# Fitting a minibinder to a Clostridium DUF1828 protein

A surface that mixes hydrophobic side chains with charged ones poses a chemical problem: a binder must cover the former without leaving the latter short of water or polar partners. This site, on a DUF1828 domain-containing protein from Clostridium, presents that mixture to a 94-residue minibinder. All structures, and every gain or loss in binding, come from computation and have not been checked by experiment.

Target sequence: MEIKFNGQNCNIIFSKYENGNTEFKIYDENGKAILSPTVDIGYKMNKEYVTLKNRDMTDSLGKELQEAGVLLKKMDSVTLEHSGALSIYILTDKARENL

Starting binder: SEEEKEEVKEVLEKAKAYLLGLPGLDFEVEEEEVEDNYAKLDARAKEDPDLTVRIPVAVSDRGRLSALFLFRKGKVVVGAITLSFNDKLEIEAQ

Co-folded model of the target and the binder:
């Protein structure tokens, strides 16, 4: 999936965690890995849901990916037993075409 | 839109019925919110007040309805359920 991310032409590649939860990674136009923004919460969800690493309290990455047409809406903020707060988003229909 | 708002409201009611029908625990609804293309519900187990669930409901750009159940013990997620809905707003088989 081709996107504009941080003013750059990038590609998003979707894959799956072992439990089938959705994972994606962001690459620049030269194929260099930029970011691995997803995390597995350890509970199976439908493929349209992704969980993002929270880098700060503002959800700035999630907002950038919404503007890029990857993420539709933030569904919730969650805490896992051994990690900090995380944000669960639902994917856009365009992003879901890559699953 | 008003159509999407009615759809998320209907799906939230079906998600609530699904929650209240689960065996072993009696959940009580504490809060409901319905917006134009989003809804949510918060509930708490009678038997264990530290056990809560939040159910966000969203409609996609192509009109697909989804409900996500997030079960918590305190602040920590301890389980998840996801439901998908067909064009008649019926729960699809997983």
């Amino acid at each position: 999936m081709e996107i504009k991310f941080n003013g750059q032409n990038c590609n998003i590649i979707f894959s799956k965690y072992e439990n089938g939860n959705t994972e994606f990674k962001i690459y620049d136009e030269n194929g260099k890995a930029i970011l691995s923004p997803t995390v597995d919460i350890g509970y199976k969800m439908n493929k349209e849901y992704v969980t993002l690493k929270n880098r700060d309290m503002t959800d700035s990455l999630g907002k950038e990916l919404q503007e890029a047409g990857v993420l539709l809406k933030k569904m919730d903020s969650v805490t896992l037993e051994h990690s900090g707060a995380l944000s669960i988003y639902i994917l856009t229909d365009k992003a879901r075409e890559n699953l | 839109s008003e159509e999407e708002k009615e759809e998320v409201k209907e799906v939230l009611e079906k998600a609530k019925a699904y929650l209240l029908g689960l065996p072993g625990l009696d959940f009580e609804v504490e809060e409901e919110e319905v917006e134009d293309n989003y809804a949510k519900l918060d509930a708490r187990a009678k038997e264990d007040p530290d056990l809560t669930v939040r159910i966000p409901v969203a409609v996609s750009d192509r009109g697909r309805l989804s409900a996500l159940f997030l079960f918590r013990k305190g602040k920590v997620v301890v389980g998840a359920i996801t439901l998908s809905f067909n064009d008649k707003l019926e729960i699809e088989a997983q």

Each step modifies the baseline, the best design so far. Edited residues belong to the binder, and the partners they touch belong to the target.

## The central strands

Q: Binder Arg54 forms a salt bridge with target Asp76, and Leu70 rests against Asp76, Val78 and Ile88. What do Arg54Gln and Leu70Glu do?

A: Predicted affinity falls sharply, and no reliable binding pose emerges. Removing a positive partner of Asp76 while adding an acid beside it probably creates repulsion.

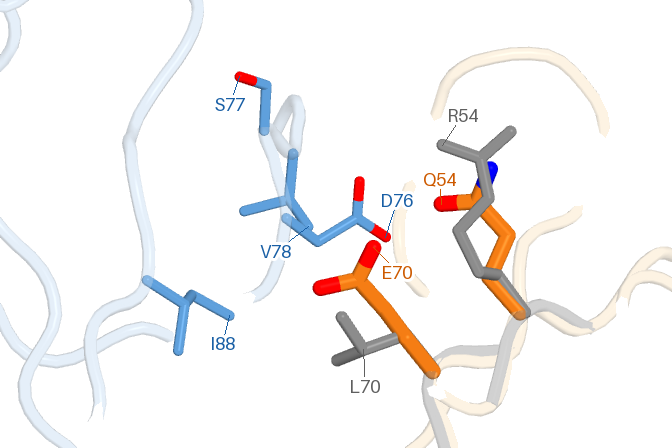
Leu70Glu and Arg54Gln, overlaid on the earlier pose near Asp76, Ser77, Val78 and Ile88, with old side chains gray, new ones orange and target residues blue. Each close-up shows one of several predicted models, with close polar atoms joined by dashes; a bond that most other predictions lack is treated as absent in the text.

Q: Binder Ala67 grazes Tyr49, while Leu68 lies against Met45 and Tyr49. What follows from Ala67Gly and Leu68Arg?

A: The pair is predicted to destabilize the complex greatly, and the binder cannot be placed with confidence. Burying a charge in a hydrophobic patch is a likely cost, and glycine may loosen the strand.

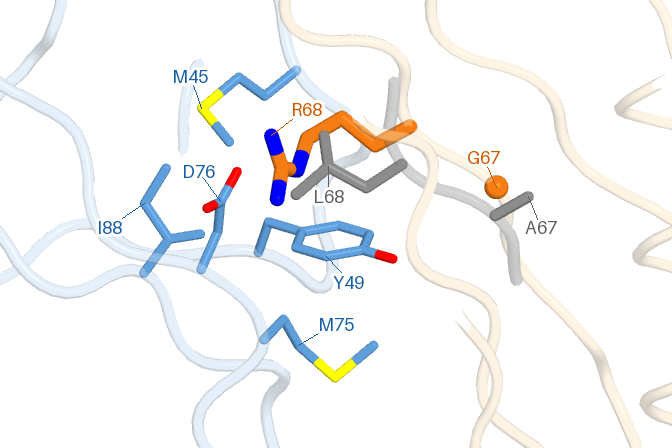
Leu68Arg and Ala67Gly with target Met45, Tyr49, Met75 and Ile88.

Q: Binder Tyr38 leans on Lys73, and Arg72 pairs with Asp76 and hydrogen-bonds to the Ser77 backbone. How do Tyr38Lys and Arg72Tyr fare?

A: Predicted affinity decreases steeply. Tyr72 keeps the backbone bond but loses the salt bridge, and Lys38 finds no steady partner, perhaps repelled by Lys73. Either loss could matter.

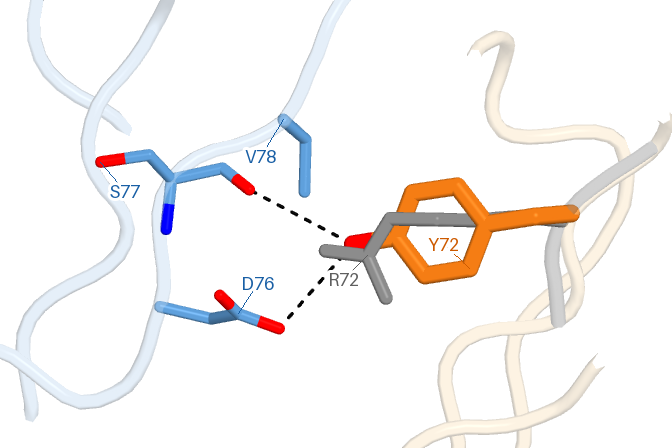
Arg72Tyr beside target Asp76, Ser77 and Val78.

## The Asp93 helix and neighboring strands

Q: Binder Arg64 makes a salt bridge to Asp93, and Gln94 just reaches Asn46. What is the effect of Arg64Asp with Gln94Tyr?

A: There is a large fall in predicted affinity. Asp64 only brushes Arg96, and Tyr94 has no lasting contact. Reversing the charge beside Asp93 probably turns attraction into repulsion.

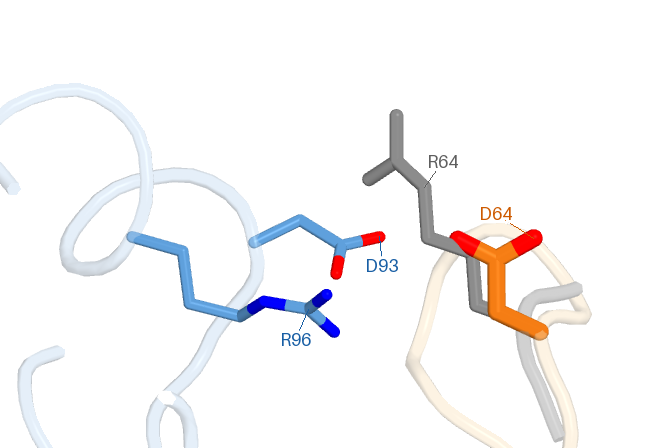
Arg64Asp with target Asp93 and Arg96.

Q: Binder Arg62 sits against Asp93, makes a backbone hydrogen bond with it and forms a salt bridge with Glu97. Lys75 skims Thr79. What about Arg62Leu and Lys75Gly?

A: Predicted affinity rises, and both edits enter the baseline. Leu62 keeps the Asp93 contacts without the Glu97 bridge, Gly75 still skims Thr79, and binder Ala58 now meets Ile90. The bridge seems dispensable, but the contacts do not clearly explain the gain.

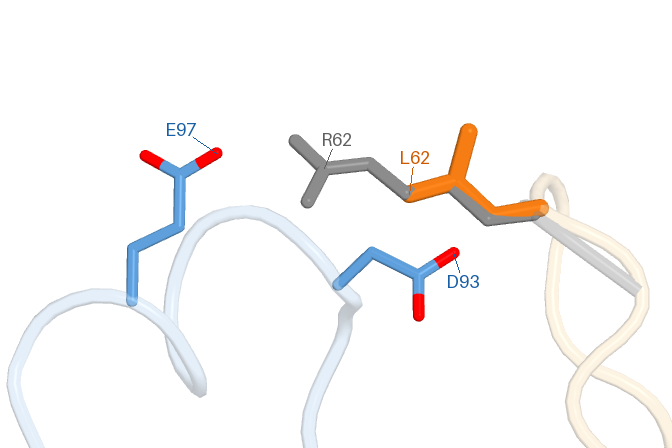
Arg62Leu with target Asp93 and Glu97.

Q: Binder Leu62 now lies on Asp93, and Leu68 touches Met45, Tyr49 and Ile88. What happens with Leu62Phe and Leu68Val?

A: These edits are predicted to destabilize the complex severely. Phe62 retains the Asp93 contacts, but Val68 reaches only Tyr49, and binder Leu70 loses Val78. Thinner central packing may contribute.

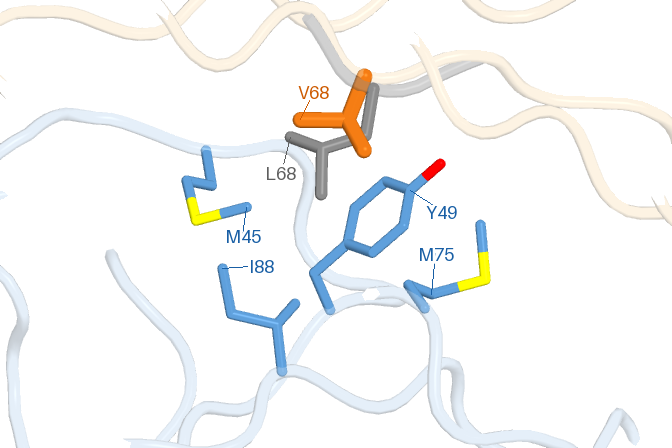
Leu68Val among target Met45, Tyr49, Met75 and Ile88.

Q: Binder Leu62 and Arg64 both engage Asp93, with Arg64 also near the like-charged Arg96. How do Leu62His and Arg64Tyr compare?

A: Predicted affinity decreases. His62 adds a hydrogen bond to Asp93, but Tyr64 hardly reaches that residue. The new bond apparently cannot make up for the lost salt bridge.

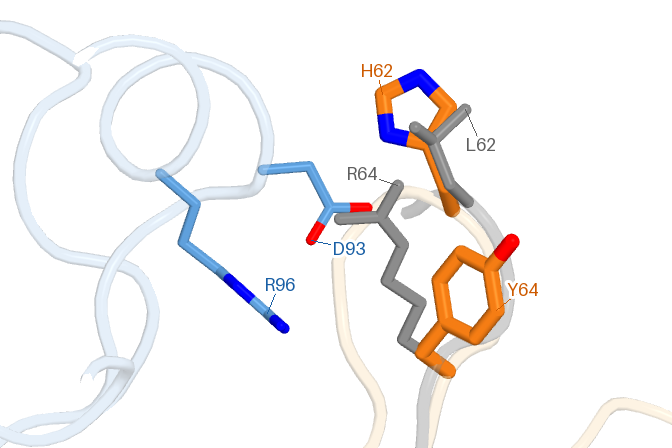
Leu62His and Arg64Tyr near target Asp93 and Arg96.

Q: Binder Asp61 has a backbone hydrogen bond with Asp93, and Leu70 covers Asp76, Val78 and Ile88. What comes of Asp61Ser and Leu70Arg?

A: Predicted affinity falls steeply, with no dependable pose to inspect. Arginine might seem to complement Asp76, but the hydrophobic Val78 and Ile88 probably make this a poor place for either charge.

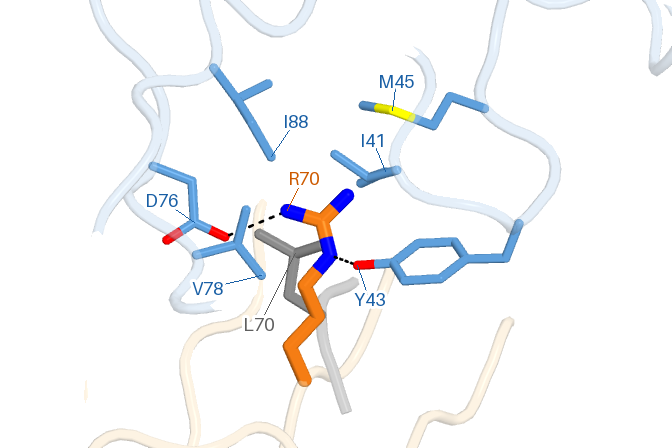
Leu70Arg with target Tyr43, Met45, Asp76, Val78 and Ile88.

## The strand edge and the Tyr43 loop

Q: Binder Arg72 engages Asp76 and the Ser77 backbone, while binder Val78 lightly touches Tyr43. What do Arg72Tyr and Val78Glu do?

A: They are predicted to destabilize the complex. Tyr72 hydrogen-bonds to Asp76 and the Ser77 backbone and meets target Val78, while Glu78 makes a backbone bond with Tyr43. Losing the salt bridge, and binder Val77's packing against Tyr43, may outweigh these contacts.

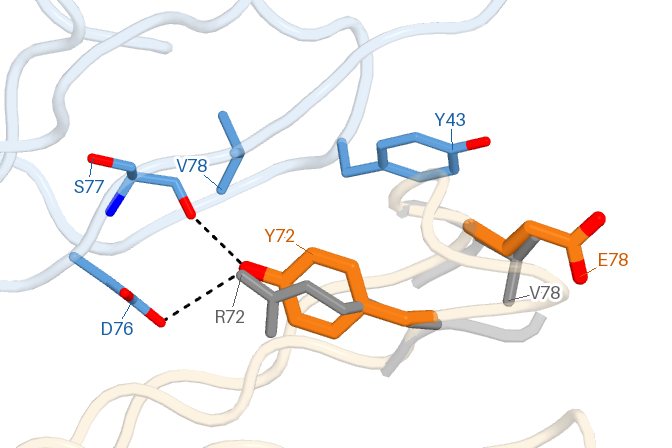
Arg72Tyr and Val78Glu with target Tyr43, Asp76, Ser77 and Val78.

Q: Binder Val77 contacts target Tyr43 and Val78 and pairs backbones with Thr79. Ala80 grazes Tyr43, Lys44 and Met45. What results from Val77Leu and Ala80Val?

A: This step is predicted to stabilize the complex, and both edits are carried forward. Leu77 keeps the old contacts, adding Leu80 and a backbone bond with Tyr43, while Val80 settles against Tyr43 and Met45. Together they probably fill spare room. Binder Leu68 shifts from Met45 to Met75, and both it and Leu70 lose Ile88.

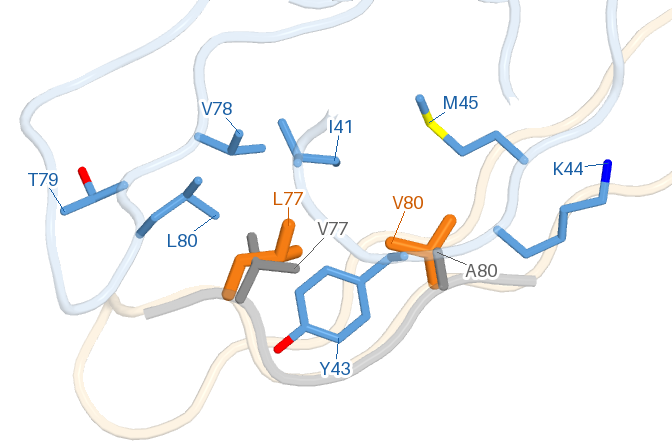
Val77Leu and Ala80Val with target Tyr43, Met45, Val78, Thr79 and Leu80.

## The Met75 patch and its surroundings

Q: Binder Pro56 rests on Met75, and Gly75 brushes Thr79. How do Pro56Val and Gly75His fare?

A: Predicted affinity is essentially unchanged, so the baseline stays. Val56 still covers Met75, and His75 remains marginal, suggesting that both positions have some latitude.

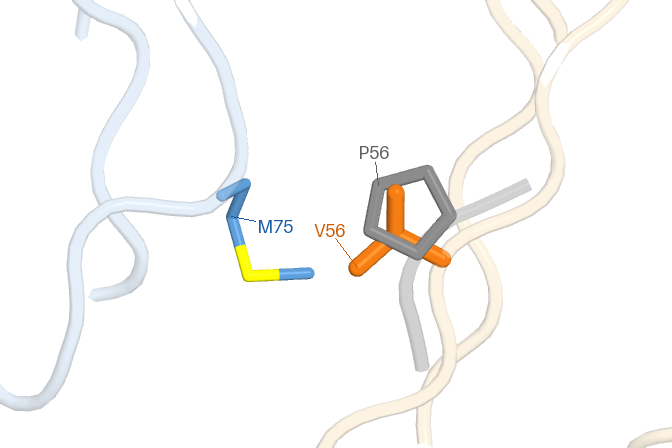
Pro56Val beside target Met75.

Q: Binder Ser60 hydrogen-bonds to Asp93, and Leu77 nestles among target Tyr43, Val78 and Leu80. What follows from Ser60Ala and Leu77Met?

A: Predicted affinity decreases greatly. Met77 keeps leucine's contacts and adds Ile41, whereas Ala60 only skims Leu72, Asp93 and Arg96. The missing hydroxyl is a plausible cause, though methionine's flexibility could also cost something.

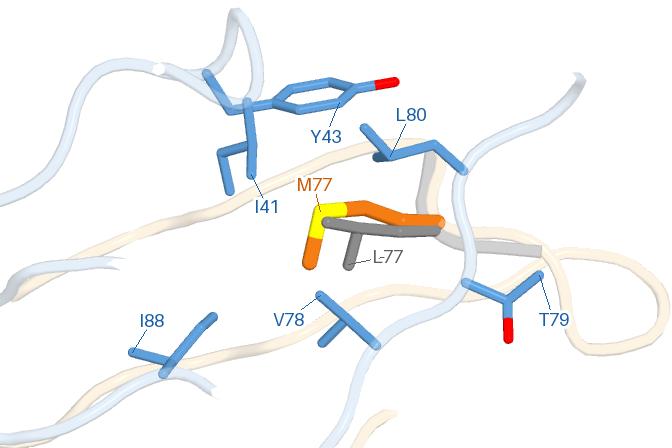
Leu77Met with target Ile41, Tyr43, Val78 and Leu80.

Q: Binder Leu62 contacts Asp93, and Leu70 lies on target Asp76 and Val78. What about Leu62Phe with Leu70Met?

A: The combination is predicted to destabilize the complex strongly. Phe62 keeps its contacts and Met70 even adds Ile88, so the contacts offer no explanation. Both steps containing Phe62 fare badly, but neither isolates it.

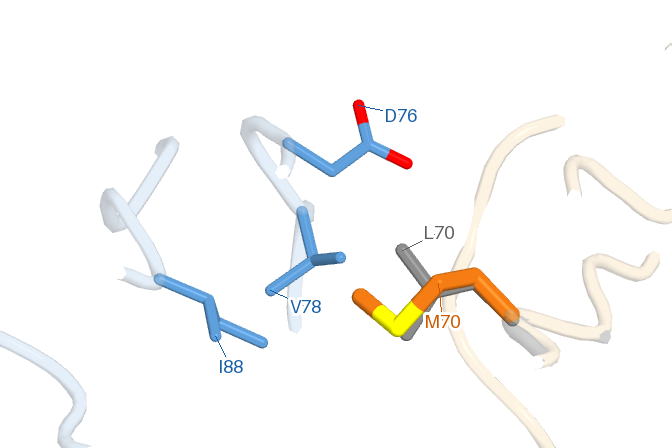
Leu70Met with target Asp76, Val78 and Ile88.

Q: Binder Tyr38 lies along Lys73 and, in this baseline, hydrogen-bonds to the Met75 backbone. Ala67 grazes Tyr49. What do Tyr38Leu and Ala67Phe do?

A: Predicted affinity falls a long way. Leu38 makes no steady contact, and Phe67 still only grazes Tyr49. Leucine probably lacks tyrosine's reach, and it has no hydroxyl to offer.

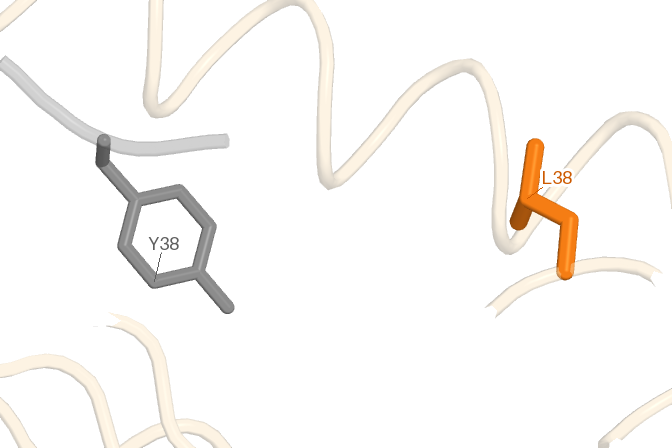
Tyr38Leu, with the old binder overlaid on the new pose and no target residue close enough to draw.

Q: Binder Leu83 has only a glancing contact with Asn46. What if Leu83Ala accompanies Tyr38Leu, again replacing the partner of Lys73 and Met75?

A: Predicted affinity again decreases sharply. Ala83 brushes Asn46 and Tyr49, and Leu38 is disengaged. Similar results with different companion edits point toward the loss of tyrosine, without proving it.

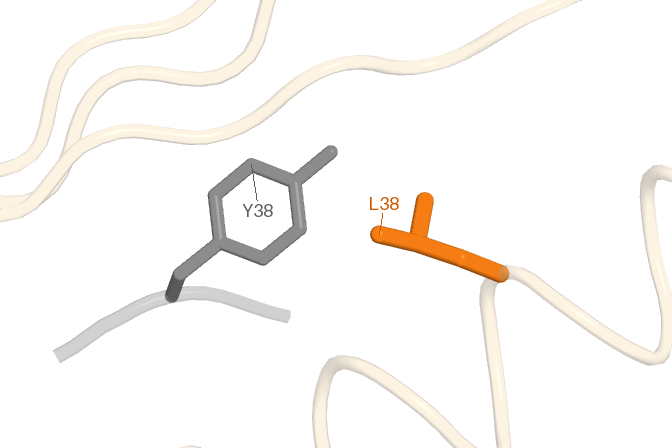
Tyr38Leu, with the old binder superimposed on this variant's pose and no target residue within drawing range.

Q: Binder Pro56 covers Met75, and Leu70 touches target Asp76 and Val78. How do Pro56Gly and Leu70Ile compare?

A: Predicted affinity holds about level, and neither edit is kept. Gly56 scarcely reaches Met75, while Ile70 preserves leucine's contacts, presumably because it has similar size and hydrophobicity.

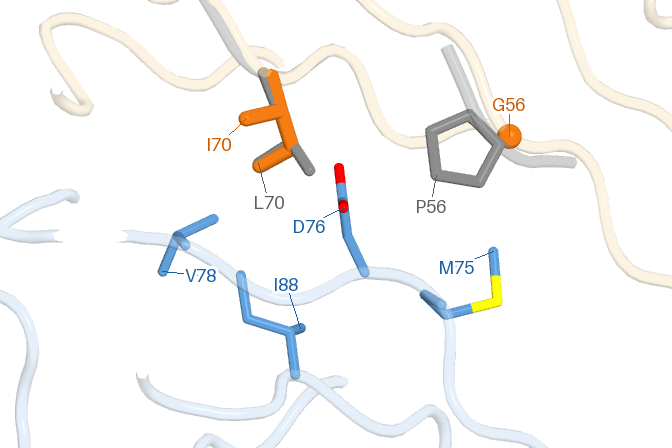
Leu70Ile and Pro56Gly with target Met75, Asp76, Val78 and Ile88.

Q: Binder Tyr38 engages Lys73 and the Met75 backbone, and Ser60 bonds to Asp93. What happens with Tyr38Phe and Ser60Tyr?

A: Predicted affinity falls. Phe38 keeps Lys73 but loses the hydrogen bond. Tyr60 lies against Ile90 and Arg96 instead of bonding to Asp93, and binder Arg64 loses its salt bridge. The new packing probably cannot repay these polar losses.

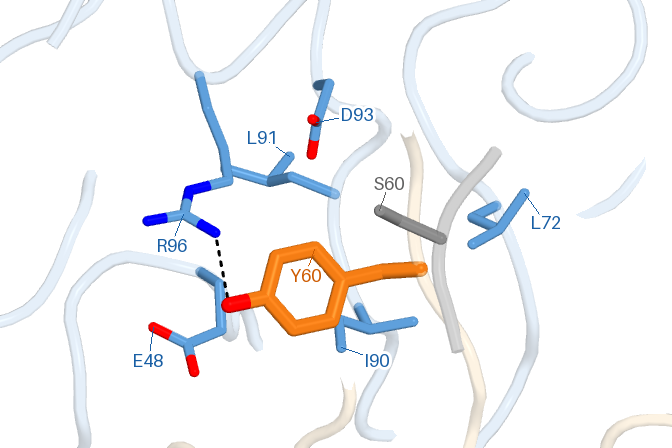
Ser60Tyr with target Leu72, Ile90, Asp93 and Arg96.

Q: Binder Ala58 touches Met75, and Ser84 hydrogen-bonds to Asn46. What is the effect of Ala58Leu and Ser84Gly?

A: Predicted affinity hardly moves, and the baseline stands. Leu58 spreads across Leu72, Lys73, Met75 and Ile90, while Gly84 gives up the hydrogen bond. The effects may cancel, or both may be small.

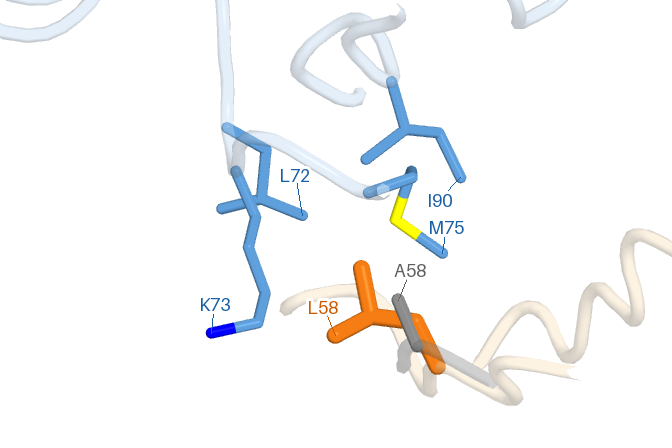
Ala58Leu among target Leu72, Lys73, Met75 and Ile90.

## The whole interface

The best design carries Arg62Leu, Lys75Gly, Val77Leu and Ala80Val. Its predicted affinity is higher than the starting binder's, and its interface is modelled with confidence.

Final binder: SEEEKEEVKEVLEKAKAYLLGLPGLDFEVEEEEVEDNYAKLDARAKEDPDLTVRIPVAVSDLGRLSALFLFRKGGVLVGVITLSFNDKLEIEAQ

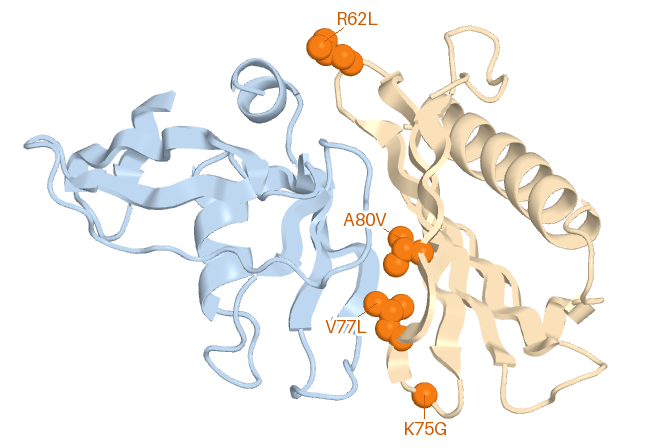
The final complex, with the target pale blue, the binder pale orange and side chains that differ from the start as orange spheres.

Because the edits come in pairs, preferences at single positions are inferences. The predictions favor a hydrophobic center on the binder: leucine at 68 against Tyr49 and Met75, leucine or isoleucine at 70 against target Val78, and Leu77 with Val80 against the Tyr43 loop.

Around it, they favor specific polar partners: binder Tyr38 for Lys73 and the Met75 backbone, Arg54 and Arg72 for Asp76, and Ser60 and Arg64 for Asp93, with Leu62 alongside. Binder positions 56, 58, 75 and 84 appear more tolerant.

They disfavor charge at binder positions 68 and 70, an acid at 64, loss of the ring at 38 and possibly phenylalanine at 62. They also argue against trading the polar bonds to target Asp76 and Asp93 for extra packing.